A binder for this site on phosphoglycolate phosphatase, an enzyme from Gammaproteobacteria, faced a surface of mixed chemistry. Helices presented leucines and phenylalanines beside charged side chains, while neighbouring loops added lysines, an aspartate and exposed backbone. Covering the oily groups meant also approaching polar ones, which are costly to take out of water unless they find new partners.

The target sequence: MNLSNCSAVFFDLDGTLIDSAKDLHFAVNQMLKDLAMAPTNLENIKNWIGNGTLKLVERALTHTNDNTNPDEITLQKAFNLFSNYYRDCVGEYSTLFPGVKELLVELLKNNTKIACITNKPLEFTEFLLQQNMISQFFSVICAGDNVKHKKPNPWPLIHAAESVNVEIKECIMIGDSQHDIAAAKSAGCQVIAVSYGYNHGQDIRQFNPDFVIDSLTELL

The starting binder, a nanobody: QVQLVESGGGLVQAGGSLRLSCAASGFTFGILSMHWYRQAPGKEREWVAAIYIGLGYTHYADSVKGRFTISRDNAKNTVYLQMNSLKPEDTAVYYCNVKTDRGDEDYIDYWGQGTQVTVSA

Folding the sequences together gives this model.
Amino acid sequence: MNLSNCSAVFFDLDGTLIDSAKDLHFAVNQMLKDLAMAPTNLENIKNWIGNGTLKLVERALTHTNDNTNPDEITLQKAFNLFSNYYRDCVGEYSTLFPGVKELLVELLKNNTKIACITNKPLEFTEFLLQQNMISQFFSVICAGDNVKHKKPNPWPLIHAAESVNVEIKECIMIGDSQHDIAAAKSAGCQVIAVSYGYNHGQDIRQFNPDFVIDSLTELL
Amino acid sequence: QVQLVESGGGLVQAGGSLRLSCAASGFTFGILSMHWYRQAPGKEREWVAAIYIGLGYTHYADSVKGRFTISRDNAKNTVYLQMNSLKPEDTAVYYCNVKTDRGDEDYIDYWGQGTQVTVSA
């Protein structure tokens, strides 16, 4: 796959650019401890991320309580506890995946537009991009709370293409989950899936991306 | 069940100041961000400022940057808009907006009833 012919590249954040599951894992386990519930492991966190913060909290509570869905009061309390812990630890354990900065530099040199397309809230997205010194590469950030519809809806991809004034068919989505693939197919753009990210414990190949790569360095 | 109540609007001379408040109550799930919008007569509603609950980030429209300050009272779920160096162009109904997370669904906006700000030349 040759990126030199595309007009824009869209990246997912968690599991594609940033290995952020450890921050979430820490905050979830602090929340569970405050609720007198058993901790969960990192692999469970990786299976639960991608659908927003409230869903992550709900999944953690359900799993640790014999797959019993929490009532609304418990969920609200847990969400507030998680949010406080995550605010204090976001960025503490997260790192860029290999090849991220190098690829972004190469795309910028080629005048390729770059957007971030994530279901993560905007403030945490902006913070993580800034902390990792890559925020300057992104012309558009579509986050979970600044879009009309979240992935797997194609809206964020179409909106990003419009915002940088390119046709969606000239764009490539790079992501790590079935939601990225579904959004790209529905939008009419190509999708490269990374194998190293978070896809709810399922093999990304079964969702028929146009290409699969094991590292972003394969695109350099 | 959700209520957003704005207050603090009024008539002020150009160059003056006003402080708007919005008290939020009745939310069942976490608030992600609180916003101010405004709508001048005959114009579309436009975004003015936002404060994000997690990290406290603030964002402003270019037309108000440096003059307006958004802030929040964490204990009261109340957002404020301190408006300084007011211009006649700031005349509008100002609306409070809150965004909340609903899990798998798109985020939901809640709106207040608005408070009038009138800036005389």
């Amino acid at each position: 796959m040759n990126l030199s012919n595309c007009s824009a590249v869209f990246f997912d954040l968690d599991g594609t650019l940033i290995d952020s599951a450890k921050d979430l894992h820490f905050a979830v386990n602090q929340m569970l401890k405050d609720l007198a519930m058993a901790p969960t492991n990192l692999e469970n966190i990786k299976n639960w991320i991608g659908n927003g913060t409230l869903k992550l909290v709900e999944r953690a509570l359900t799993h640790t309580n014999d797959n019993t869905n929490p009532d609304e009061i418990t969920l609200q309390k847990a969400f507030n506890l998680f949010s406080n812990y995550y605010r204090d630890c976001v960025g503490e354990y997260s790192t860029l995946f290999p090849g991220v900065k190098e690829l972004l530099v190469e795309l910028l040199k080629n005048n390729t537009k770059i957007a971030c397309i994530t279901n993560k809230p905007l403030e945490f997205t902006e913070f993580l991009l800034q902390q990792n010194m890559i925020s300057q590469f992104f012309s558009v950030i579509c986050a979970g709370d600044n879009v009309k519809h979240k992935k797997p809806n194609p809206w964020p991809l179409i909106h990003a293409a419009e915002s940088v004034n390119v046709e969606i068919k000239e764009c490539i989505m790079i992501g790590d989950s079935q939601h990225d693939i579904a959004a790209a197919k529905s939008a009419g753009c190509q999708v490269i899936a990374v194998s190293y990210g978070y896809n709810h414990g399922q093999d990304i190949r079964q969702f028929n991306p146009d290409f699969v790569i094991d590292s972003l360095t394969e695109l350099l | 069940q959700v209520q957003l109540v704005e207050s603090g609007g009024g008539l002020v001379q150009a160059g003056g100041s006003l402080r708007l408040s919005c008290a939020a109550s009745g939310f069942t799930f976490g608030i992600l961000s609180m916003h101010w919008y405004r709508q001048a007569p005959g114009k579309e509603r436009e975004w003015v400022a936002a404060i994000y609950i997690g990290l406290g980030y603030t964002h402003y429209a270019d037309s108000v940057k440096g003059r307006f300050t958004i802030s929040r009272d964490n204990a009261k779920n109340t957002v404020y808009l301190q408006m300084n160096s007011l211009k006649p162009e700031d005349t509008a109904v100002y609306y409070c907006n809150v965004k909340t997370d609903r899990g798998d669904e798109d985020y939901i906006d809640y709106w207040g009833q608005g408070t009038q700000v009138t800036v005389s030349a």

Residues are numbered sequentially along each chain, with no antibody numbering scheme. All structures and binding outcomes here were computed, and none was measured at the bench.

In the starting model, the binder's CDR2 loop lay against the target helix bearing L122, E123, F124, E126 and F127. CDR3 reached the target's loop residues G144, D145, H149 and K150, as well as its helical L54 and K55, and CDR1 touched L54, E72 and Q76. Each trial made one swap in the template, meaning the best design up to that point.

The first trial, Y107W in CDR3, gave a poorer predicted binder. The tyrosine had rested against the target's G144, D145 and K150. Tryptophan is also aromatic, but it is broader and lacks the hydroxyl, so it may have fitted this polar loop surface less well. The variant could not be placed reliably on the target, which left that explanation unconfirmed.

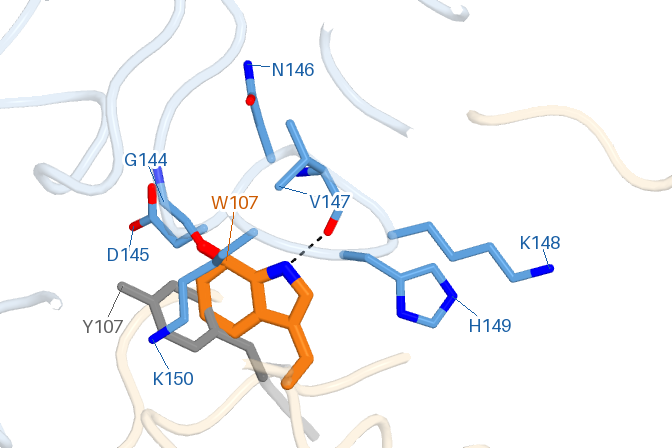
Y107W beside target G144, D145 and K150, with the old side chain in gray, the new one in orange and target residues in blue. Each close-up shows one of several predicted models, with close polar atoms joined by dashes; the description keeps to bonds found in a majority of the models.

With D101R, also in CDR3, predicted binding was far weaker. The aspartate had formed a hydrogen bond to the backbone of target L54. Arginine reversed the charge and replaced a short hydrogen-bond acceptor with a long donor, in a region near the target's positive K55 and K150. Either change could have been disruptive, but no dependable model of the complex emerged to distinguish them.

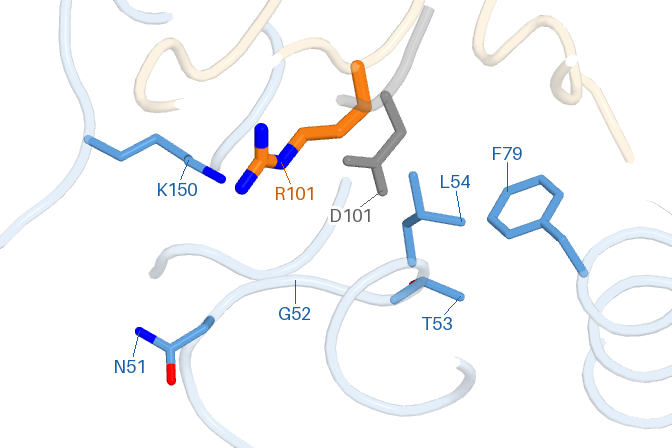
D101R, laid onto the earlier design's pose, near target N51, T53, L54 and K150.

The CDR2 swap L55Y was predicted to impair binding severely. The binder's leucine had nestled against target E123, F124 and F127, while its backbone made a hydrogen bond to E123. Tyrosine brought a longer side chain with a polar tip to this partly oily patch, and that hydroxyl may have lacked room or a partner. The variant's position on the target was too uncertain to tell.

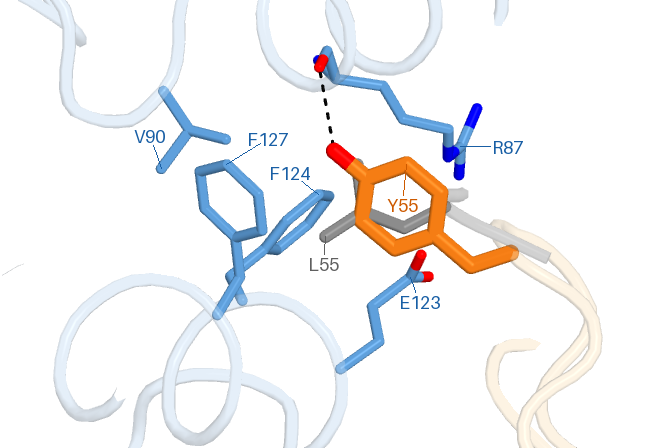
L55Y with target R87, E123, F124 and F127.

Back in CDR3, D106N weakened predicted binding. The aspartate had lain against target H149, hydrogen bonding both to that residue and to the backbone of K150. Asparagine has nearly the same shape, but it removes the charge and turns one accepting oxygen into a donating amide group. The modelling settled on no trustworthy arrangement, though the result suggested that this lysine-rich loop preferred a carboxylate.

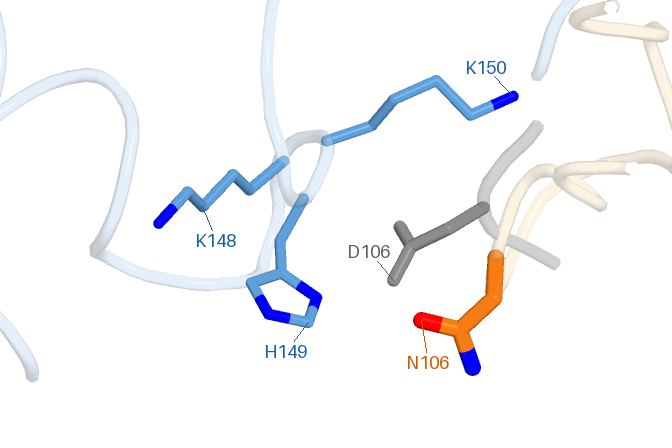
D106N next to target K148, H149 and K150.

G54E, in CDR2, left predicted binding about the same. The glycine had offered only a backbone hydrogen bond to target E123. Glutamate kept that bond, formed a salt bridge with target R87 and leaned on E123 and F124, and the binder's Y57 gained contact with target E126. One possible reason these additions brought no benefit was that the new negative charge also sat beside E123, where repulsion could offset the salt bridge. The starting design remained the template.

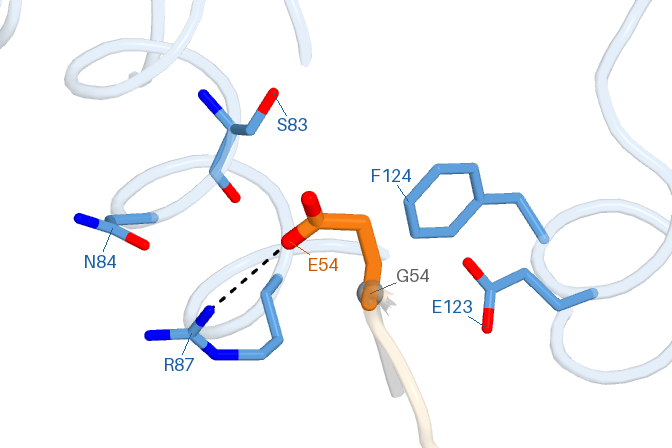
G54E among target R87, E123 and F124.

At the same position, G54N made a better predicted binder. Asparagine retained the glycine's backbone bond, added another hydrogen bond to target E123 and fitted against R87, E123 and F124. The binder's Y57 again picked up E126. Since glutamate had produced much the same packing, filling the space was probably not enough by itself. The likelier advantage was a neutral amide that could donate to E123 without repelling it. G54N was carried forward in the new template.

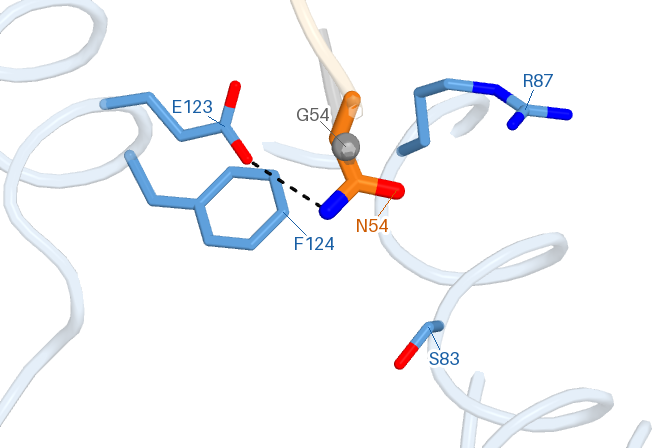
G54N with target S83, R87, E123 and F124.

Next door, L55I was predicted to impair binding. Isoleucine preserved the leucine's backbone hydrogen bond to target E123 and touched the same E123, F124 and F127, so the contacts did not explain the loss. Isoleucine branches closer to the backbone, which might have strained the loop or made the fit less snug.

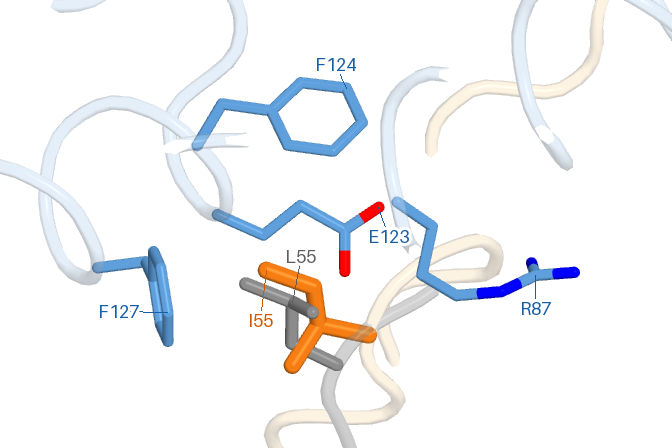
L55I facing target E123, F124 and F127.

Predicted binding was essentially unchanged by L55F. Phenylalanine kept the same target partners and backbone bond, but the surrounding interface shifted. The binder's L32 met target P121, its H59 met L122, and its Y107 formed a hydrogen bond to the backbone of N119. Meanwhile, its Y57 lost target E126 and F127, and its D101 no longer rested on target L54. These gains and losses may have cancelled. Tolerance of this ring also suggested that tyrosine's problem had been the hydroxyl more than the ring itself. The template kept leucine.

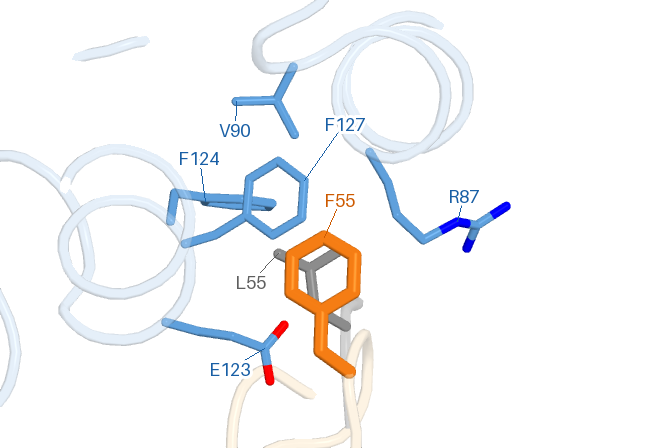
L55F near target R87, V90, E123, F124 and F127.

G103A, in CDR3, made no appreciable difference to predicted binding. The glycine's backbone had hydrogen bonded to target K150. Alanine gave up that bond and instead touched target L54 and K55, while the binder's T28 gained contact with target E72. This looked like an even exchange of a polar interaction for a little packing, and the swap was not kept.

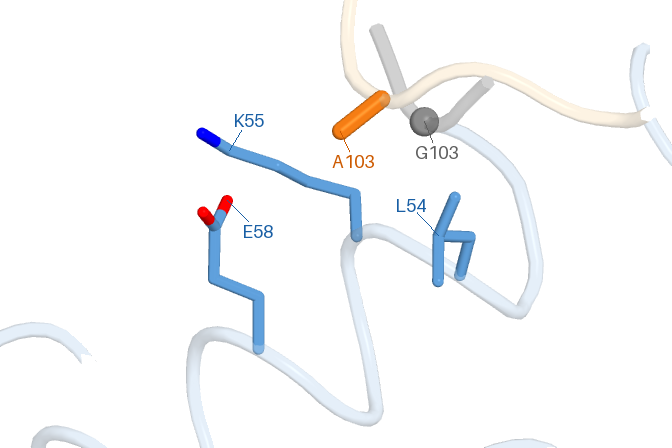
G103A alongside target L54, K55 and E58.

In CDR1, L32N was predicted to improve binding. The leucine had sat against target F79, whereas asparagine only grazed P121, E123 and D145. Losing a hydrophobic contact without gaining a clear bond offered no obvious explanation for the gain. A smaller, polar side chain may simply have been easier to accommodate near those two acidic residues. The swap was retained, so the template now carried L32N+G54N.

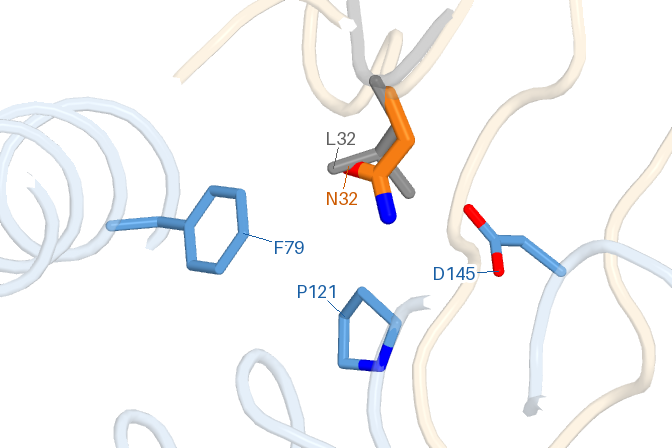
L32N with target F79, P121 and D145.

After D104E, in CDR3, predicted binding stayed roughly level. The aspartate had lain against target K55 and formed a salt bridge with it. Glutamate, with the same charge and one more methylene, lost those interactions and merely brushed K150. That particular salt bridge therefore seemed dispensable, perhaps because it was exposed to water or because a negative charge near the lysines was enough. Aspartate stayed in the template.

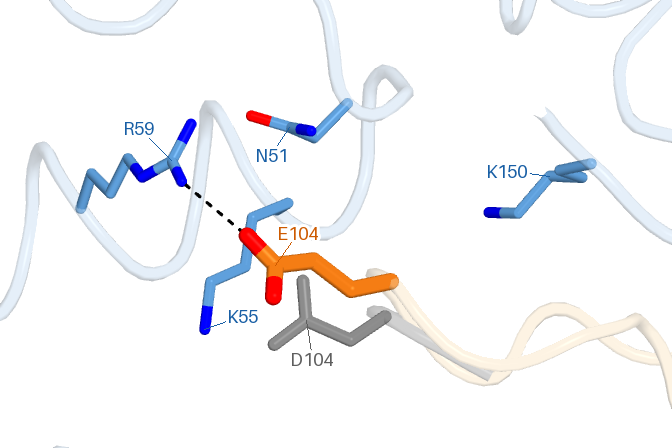
D104E amid target N51, K55, R59 and K150.

I53Y, in CDR2, produced a much poorer predicted binder. Both the old and new side chains made only glancing contact with target E123. The variant even added interactions elsewhere: the binder's T28 touched target E72, its D104 touched N51, and its G56 backbone bonded to E123. None of this accounted for the large loss. The isoleucine may have helped shape its own loop in a way that a bulky ring could not.

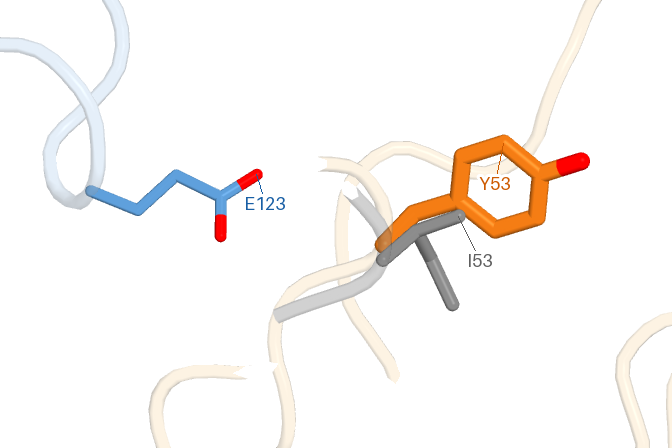
I53Y and target E123.

The neighbouring swap Y52R sharply weakened predicted binding. The binder's tyrosine had pressed against target L122 and E123. Although arginine could in principle pair with E123, it replaced a flat, rigid ring with a flexible charged chain, a probable mismatch for L122. The variant yielded no reliable bound structure in which to check this.

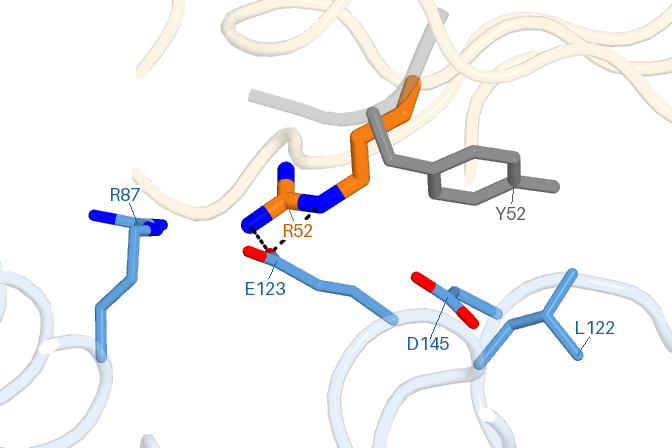
Y52R near target R87, L122, E123 and D145.

K99N, in CDR3, was predicted to impair binding greatly. The lysine had only just reached target D145, and the variant could not be positioned with any certainty. So slight a contact did not explain so large an effect. The shorter, neutral asparagine may have lost a longer-range attraction to D145, or the lysine may have helped organize the binder's acidic CDR3.

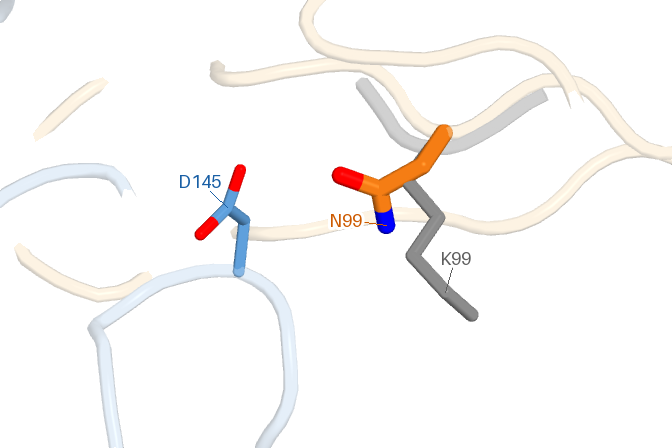
K99N, laid onto the earlier design's pose, with target D145.

The best design overall was L32N+G54N, a far better predicted binder than the starting nanobody, although its modelled interface was only moderately certain.

Its sequence: QVQLVESGGGLVQAGGSLRLSCAASGFTFGINSMHWYRQAPGKEREWVAAIYINLGYTHYADSVKGRFTISRDNAKNTVYLQMNSLKPEDTAVYYCNVKTDRGDEDYIDYWGQGTQVTVSA

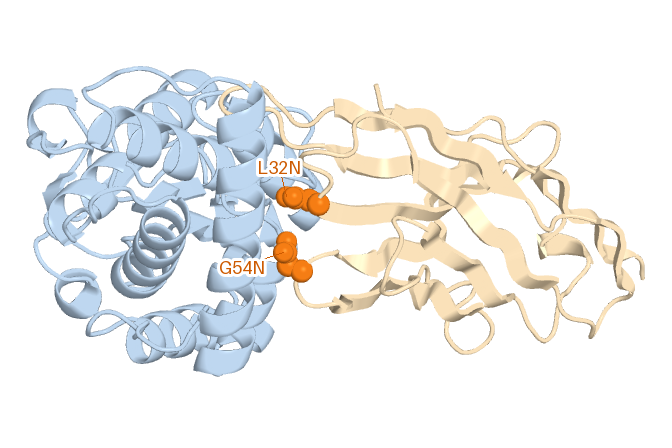
The whole final complex, with the target in pale blue, the binder in pale orange and the side chains changed by L32N+G54N as orange spheres.

Against the target helix around E123, the predictions favored an aromatic ring at binder position 52, a neutral hydrogen-bonding amide at 54, and leucine or phenylalanine at 55 to cover target F124 and F127. The binder's Y57 and H59 extended this patch to target E126 and Q130, and its F29 covered target L54, L75 and Q76, though none of those three binder positions was varied.

In CDR3, the predictions favored aspartate at 101 beside target L54, aspartate at 106 for target H149 and the K150 backbone, and tyrosine at 107 over target G144 and D145. Binder positions 103 and 104 tolerated conservative swaps. Among the binder's lightly contacting positions, the models preferred a small polar asparagine at 32, isoleucine at 53 and lysine at 99.

The changes to avoid, by these predictions, were arginine at binder position 52 or 101, tyrosine at 53 or 55, isoleucine at 55, tryptophan at 107, and replacing the charge at 99 or 106 with asparagine. Overall, the modelled site favored close matching of shape and polarity over extra bulk or extra contacts alone.